# Editing an antibody Fv against a Bacillota acylphosphatase

The target was an acylphosphatase from Bacillota, a small enzyme that hydrolyses acyl phosphates. The site covered one face of a helix, a neighbouring strand and the loop between them.

Target sequence: MKRYNMIFKGRVQGVGFRYKSYLLANELGLTGDVNNLYDGDVELNIQGDREKIDLFLEKLAMDRFIRIDDIEIKEKELINNEEKFKLS

Starting Fv: VH: QVQLQESGAGLVKPSETLSLTCGVAGGSFIIFSYSWIRQPPGKGLEWIGEIDSGGSTNYNPSLKSRVTISVDTSKSQFSLKLSSVTAADTAVYYCARALPRKNGPSPLLYWGQGTLVTVSS VL: DIQMTQSPSILSASVGDRVTITCRASQSISDGLAWYQQKPGKAPTLVIYDASSLASGVPSRFSGTESGTEFTLTISSLQPDDFATYYCQQYYSYPLTFGQGTKLEIK

In silico complex, binder last:
Amino acid sequence: MKRYNMIFKGRVQGVGFRYKSYLLANELGLTGDVNNLYDGDVELNIQGDREKIDLFLEKLAMDRFIRIDDIEIKEKELINNEEKFKLS
Amino acid sequence: QVQLQESGAGLVKPSETLSLTCGVAGGSFIIFSYSWIRQPPGKGLEWIGEIDSGGSTNYNPSLKSRVTISVDTSKSQFSLKLSSVTAADTAVYYCARALPRKNGPSPLLYWGQGTLVTVSS
Amino acid sequence: DIQMTQSPSILSASVGDRVTITCRASQSISDGLAWYQQKPGKAPTLVIYDASSLASGVPSRFSGTESGTEFTLTISSLQPDDFATYYCQQYYSYPLTFGQGTKLEIK
């Protein structure tokens, strides 16, 4: 179990990023949330099995409309009792 | 911010093994690859090799017989071992993380500050 | 191995000048070419990738172009911060290879 804060840079707003993250994370049993930032970036908090987080990122990066130019990643302490990935 | 930090001995005797570790703040992920690059003092850059978080490697053929790169994703670390060193291996050694990739090699976005390794008797 | 040949080796210029640095690949590399900037005692930083895309945070005075196997880095109006050594690198095929560098000096 690991938790990360991620800032996605690129063409990541207005391209279905939040909805795809929400669907994919819940399919993989990951928890967290996703928010658009004022500067055009997307902030994502994600928690779960490290292998599932890798698969989440791999699948998200394959999307036709999302263009990820960089991800700033910080490891965070686990949150107890987080039950789903929330769309914000 | 993603930060990479090289660590290891700065002085290595000829014929011994150079050993470095790169710590990756924020974690190492399969979507990224990580490289070792070196630069002899006053000279250009040489790519040593790369590894992804799944342990797949590609090495510069000029160094392949002497180089091993490994990763420990649970510790967010990857390492370089270069065996049988000579004075020609004296250089600043950098670790770096590439841009997210869809297929194949990618350019290097985040670099460590570098560490000088001197090979001297 | 794909050889990357930079020219010139040393370029002297003044603040405000337009400068160009050229990198030639020994074979086709598509757009698999990056430009790095390195200041003395510091790690390289990515300036251009995919031949012409600006890296995040890089000023718009930097641009990259390609024509066949020839790649050009252009700085449209040189600033004091731009005096550095520049390297191209191909990432089309293994092994990854760098040009020998171009030192951009104040005239």

All structures and binding effects here were predicted, and none is an experimental finding. Antibody residues carry a VH or VL label and are numbered sequentially along each chain; unlabelled residues belong to the target. The parent is the best design at each point.

## VH F29W + K102F

VH Phe29 in CDR-H1 lay against Tyr4, Met6, Arg50, Leu57 and Ile73, while VH Lys102 in CDR-H3 grazed Ala61, Asp63 and Ile66. With tryptophan and phenylalanine introduced, the predicted verdict for binding was little change, so the parent stayed.

The pose shifted, the tryptophan added Ile53, and the phenylalanine met Glu58 and Ala61. The extra contact brought no evident benefit.

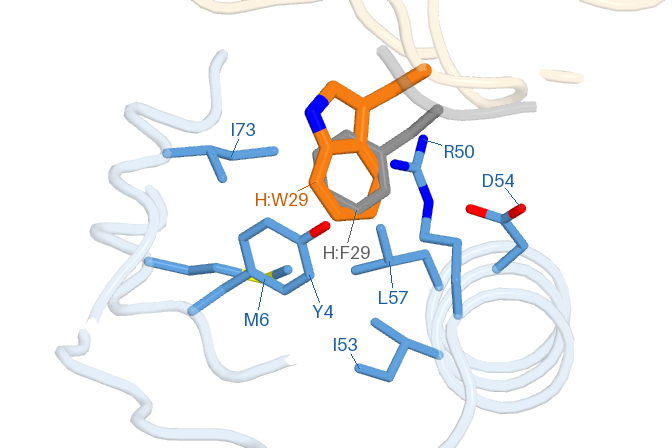
VH F29W near Tyr4, Ile53 and Leu57, with the old side chain gray, the new one orange and target residues blue. These views use one predicted model apiece and draw its polar contacts as dashes; only those that persist from model to model count as bonds in the text.

## VH F32L

VH Phe32 in CDR-H1 rested on the strand's Ile71 and Ile73. Leucine was modelled in its place, and it appeared to impair binding.

No reliable pose emerged. The smaller, branched side chain probably could not replace the ring's broad surface.

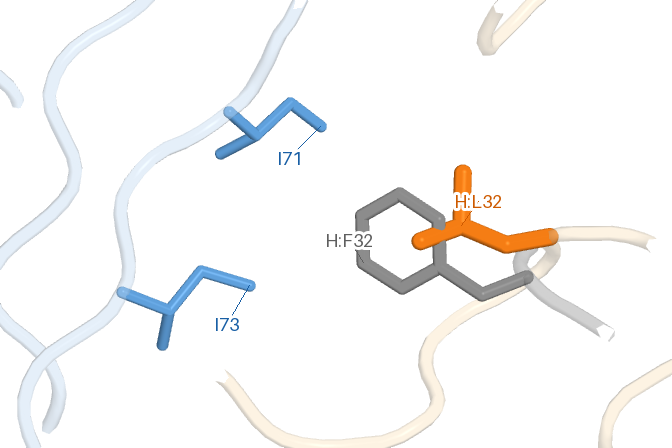
VH F32L beside Ile71 and Ile73.

## VH G26I + F29Q

VH Gly26 in CDR-H1 skimmed Ile73, and VH Phe29 occupied the largely hydrophobic patch around Met6 and Leu57. When the binder took on isoleucine and glutamine, its predicted engagement was impaired.

The candidate could not be placed with confidence. A polar amide may have suited that patch poorly, though neither edit was tested alone.

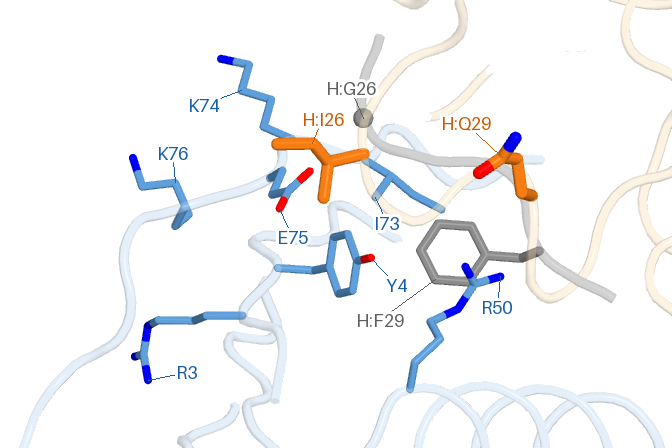
VH G26I + F29Q laid onto the parent's pose, near Tyr4, Arg50 and Ile73.

## VH S28G

VH Ser28 in CDR-H1 made a backbone hydrogen bond to Arg50. The predicted affinity of the glycine candidate, set against the parent, came out ahead, and it became the new parent.

The Arg50 contact faded, while VH Leu99 and VL Tyr49 settled against Asp69. Glycine's flexibility may have let the Fv sit more comfortably.

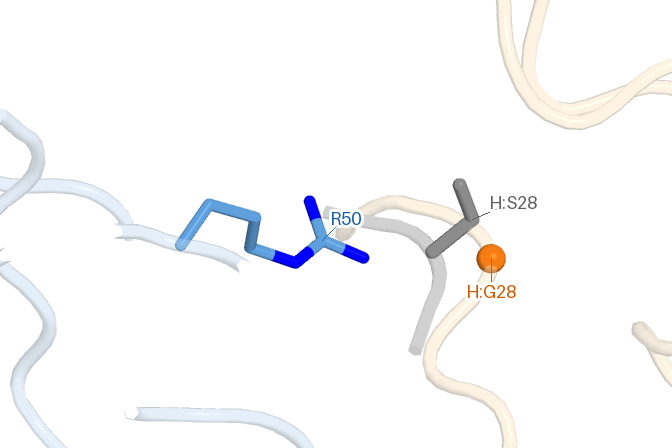
VH S28G beside Arg50.

## VH R101L

VH Arg101 in CDR-H3 formed a salt bridge with Asp69 but also pressed against the like-charged Arg67. With leucine introduced, the computed verdict for binding was impairment.

No dependable pose was found. The salt bridge was plausibly worth more than any relief from repulsion.

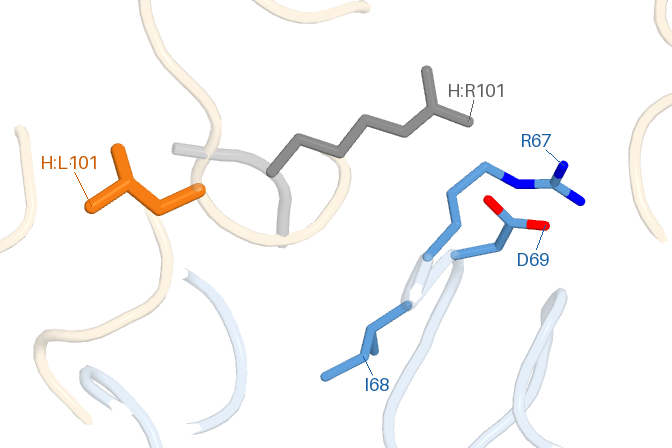
VH R101L near Arg67, Ile68 and Asp69.

## VH G26V + F29W

VH Gly26 only brushed Ile73, which also formed part of the patch under VH Phe29. Valine and tryptophan were modelled here, and they appeared to leave binding about the same, so neither was kept.

Valine packed against Ile73 and tryptophan reached Ile53, but the hydrogen bonds from VH Ile30 to Asp54 and VH Arg97 to Ile71 disappeared. Gains and losses may have cancelled.

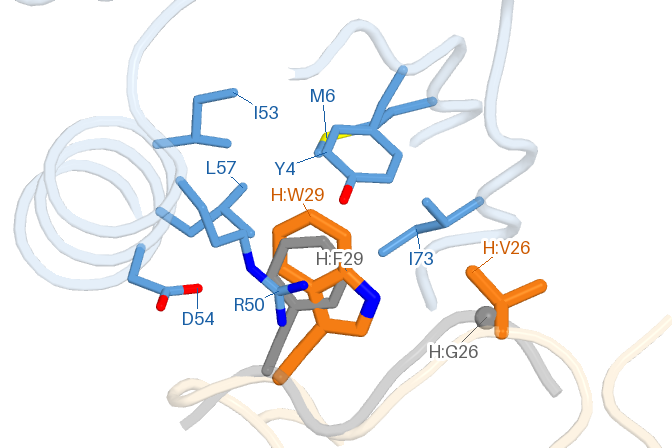
VH G26V + F29W near Met6, Ile53, Leu57 and Ile73.

## VH I31Y + P100A

VH Ile31 in CDR-H1 touched Leu57, and VH Pro100 in CDR-H3 lay along Ile68 through Ile71. Once the binder took on tyrosine and alanine, its engagement was predicted to suffer.

The pose was uncertain. Tyrosine could have crowded the helix, or alanine could have cost packing and loop rigidity.

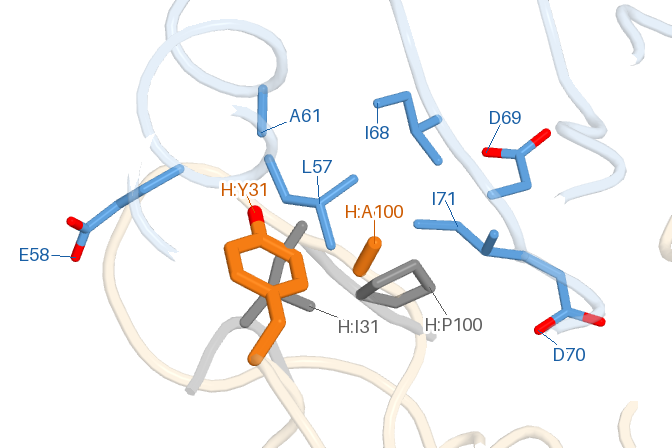
VH I31Y + P100A near Leu57, Ala61 and Ile68 through Ile71.

## VH L99P + VL Y49E

VH Leu99 in CDR-H3 and the framework residue VL Tyr49 both leaned on Asp69, the tyrosine also hydrogen bonding to it. The proline and glutamate candidate came out ahead in predicted affinity, and both edits were carried forward.

The pose shifted, with VL Glu49 forming a salt bridge to Arg67 and VH Pro99 only grazing Ile68 and Asp69. The VH N-terminus gained backbone hydrogen bonds to Asp70 and Glu72. Meanwhile VH Phe32 left Ile73, and the hydrogen bonds from VH Ile30 to Asp54 and VH Arg97 to Ile71 were lost. Charge pairing, a stiffer CDR-H3 or both could explain the gain.

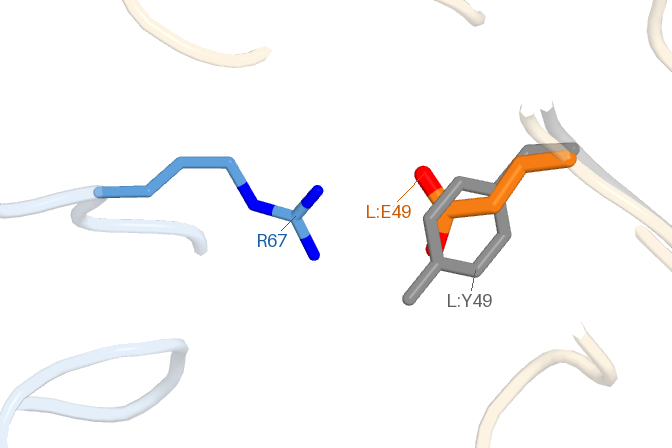
VL Y49E beside Arg67, with the old binder laid onto the new pose.

## VH F32R + R97N

VH Phe32 now covered Ile68 through Ile71, while VH Arg97 in CDR-H3 paired with Asp70 and hydrogen bonded to the Asp69 backbone. With arginine and asparagine introduced in their respective places, the predicted verdict for binding was severe impairment.

No credible pose remained. An arginine at VH position 32 apparently could not make up for removing both the ring and the existing salt bridge.

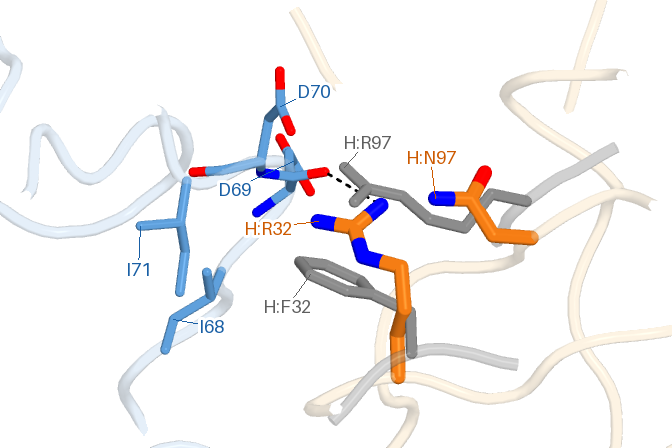
VH F32R + R97N near Ile68, Asp69, Asp70 and Ile71.

## VH R97S

This edit changed only VH Arg97, the partner of Asp70 and the Asp69 backbone. Serine was modelled there, and it appeared to weaken binding greatly.

The candidate had no convincing pose even with VH Phe32 intact. Serine, like asparagine, is short and neutral, which suggests that this position needed arginine's reach and charge.

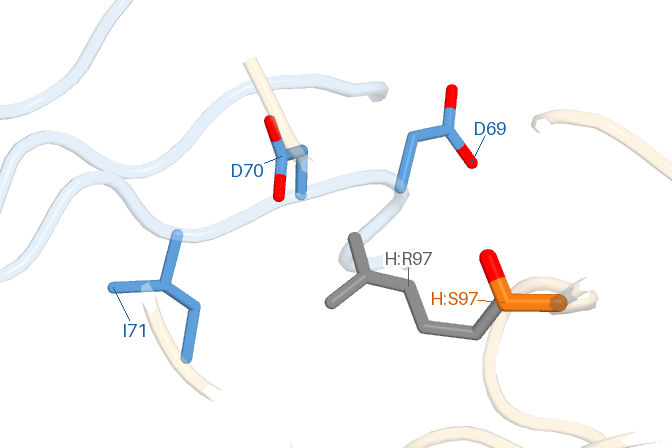
VH R97S laid onto the parent's pose, near Asp69, Asp70 and Ile71.

## VH L109V

VH Leu109 in CDR-H3 sat against Asp69. When the binder took on valine, its expected engagement was reduced.

Valine held no consistent target contact. Despite some gains elsewhere, the VL Glu49 salt bridge and the VH Arg97 bond to Asp69 were among the losses. Leucine's extra length may have braced that arrangement.

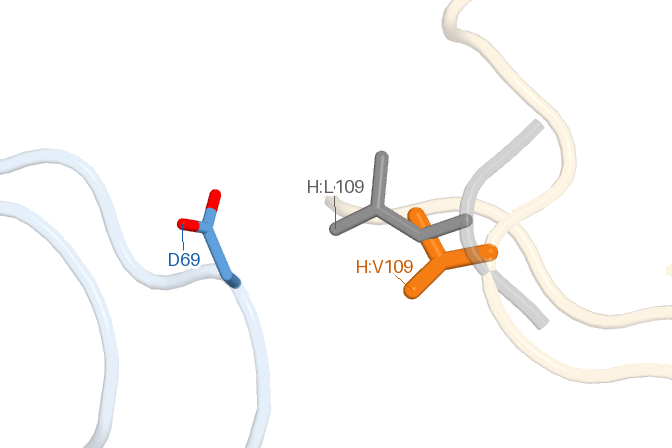
VH L109V beside Asp69.

## VH G28I

In the shifted pose, VH Gly28 shared a backbone-to-backbone hydrogen bond with Ile71. The computed affinity of the isoleucine candidate came out far ahead of the parent, which it replaced.

The new side chain nestled against Leu57, Ile71 and Ile73, spanning helix and strand. Burying that hydrophobic surface probably outweighed losing the VH N-terminal hydrogen bonds and the VH Phe32 contact with Ile71. Glycine had beaten serine in a different pose, when this position lay beside Arg50.

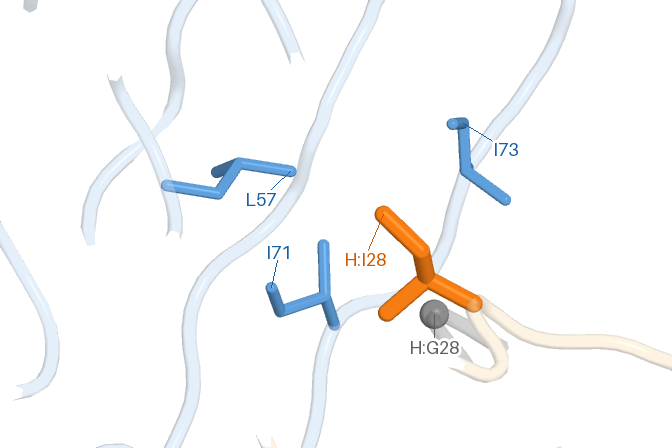
VH G28I among Leu57, Ile71 and Ile73.

## VH G27V

VH Gly27 in CDR-H1 made only glancing contact with Ile71 and Ile73. With valine introduced, the modelled verdict for binding was a large impairment.

Valine scarcely reached Ile73. CDR-H3 gained some contacts, but VH Ile28 lost Ile71, VH Ile31 and VH Phe32 lost Ile68, and VH Arg101 approached the like-charged Arg67. Glycine likely permitted a loop shape that positioned its neighbours.

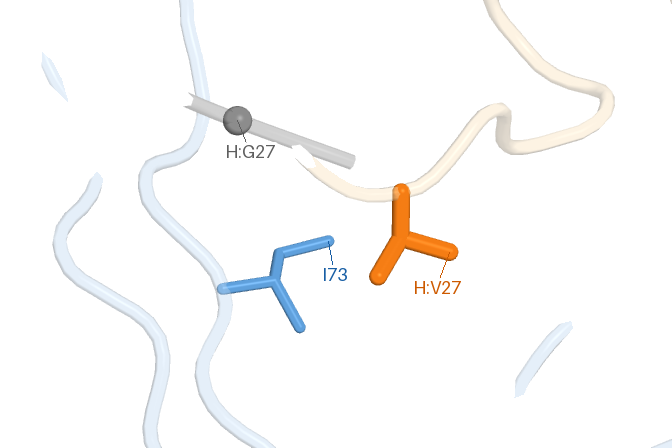
VH G27V near Ile73, with the old binder laid onto the new pose.

## VH I30Q

VH Ile30 in CDR-H1 rested on the helix at Asp54 and Leu57. The edit modelled here was to glutamine, and it appeared to impair binding.

Glutamine hydrogen bonded to Asp54 but gave up the packing. That was probably a poor trade, since water competes for such polar groups.

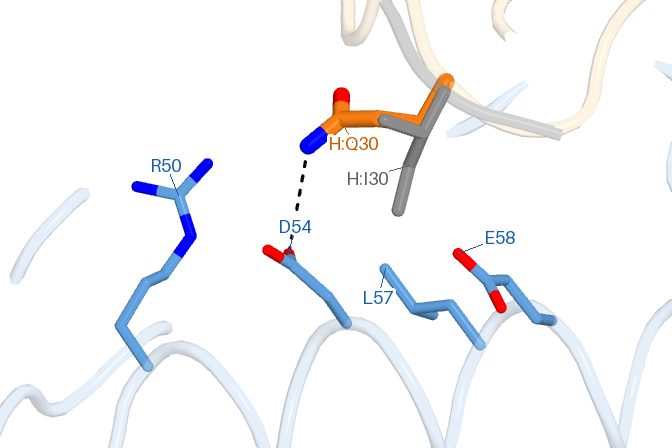
VH I30Q near Arg50, Asp54, Leu57 and Glu58.

## VH I30K + I31F

VH Ile30 touched Asp54 and Leu57, and VH Ile31 fitted among Leu57, Glu58, Ala61 and Ile68. When the binder took on lysine and phenylalanine, its predicted engagement fell sharply.

Lysine formed a salt bridge with Asp54 but left Leu57. The ring lay on Asp54, Leu57 and Glu58, away from Ala61 and Ile68. Lost aliphatic packing at either position may have been responsible.

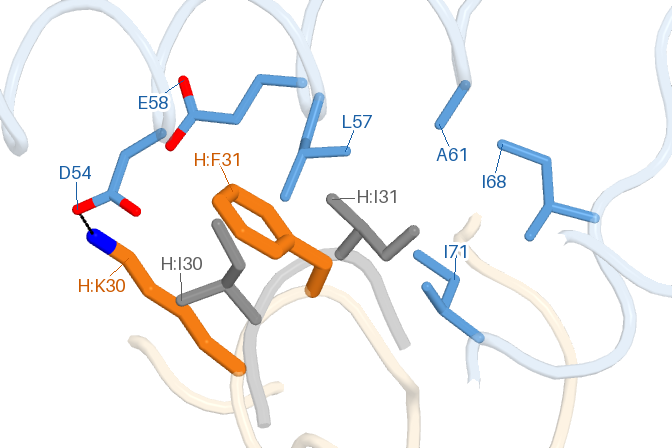
VH I30K + I31F near Asp54, Leu57, Glu58, Ala61 and Ile68.

## What this target wants from a binder

The best design carried VH S28I + L99P with VL Y49E, and its predicted binding ranked far above the start.

Final Fv: VH: QVQLQESGAGLVKPSETLSLTCGVAGGIFIIFSYSWIRQPPGKGLEWIGEIDSGGSTNYNPSLKSRVTISVDTSKSQFSLKLSSVTAADTAVYYCARAPPRKNGPSPLLYWGQGTLVTVSS VL: DIQMTQSPSILSASVGDRVTITCRASQSISDGLAWYQQKPGKAPTLVIEDASSLASGVPSRFSGTESGTEFTLTISSLQPDDFATYYCQQYYSYPLTFGQGTKLEIK

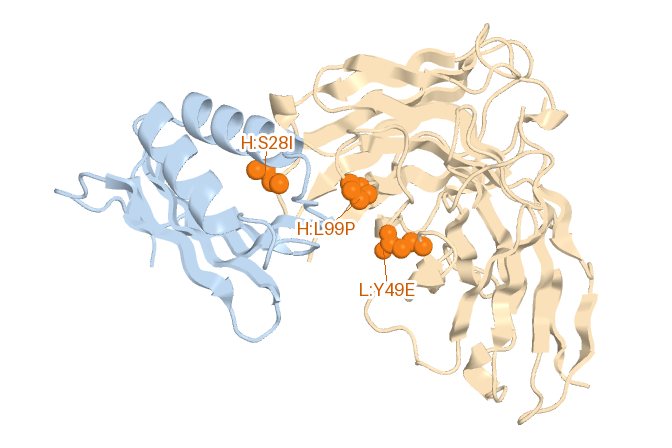
The final complex, with the target pale blue, the binder pale orange and side chains that differ from the start as orange spheres.

The predictions favored a hydrophobic CDR-H1, with isoleucine at VH 28 bridging Leu57, Ile71 and Ile73, isoleucines at VH 30 and 31 along the helix, and phenylalanine at VH 32 over the strand. Glycine at VH 27 seemed to keep these in place.

They also favored matched charges, above all VH Arg97 against Asp70, with VH Leu109 long enough to reach Asp69. VL Glu49 against Arg67 belonged to the favored arrangement too, though it was only tested together with VH Pro99.

They disfavored short neutral residues at VH 97, valine at VH 27, leucine in place of VH Arg101, and trading packing at VH 30 for a polar bond to Asp54. Candidates with larger aromatics at VH 29 or 31, always paired with another edit, offered no predicted gain.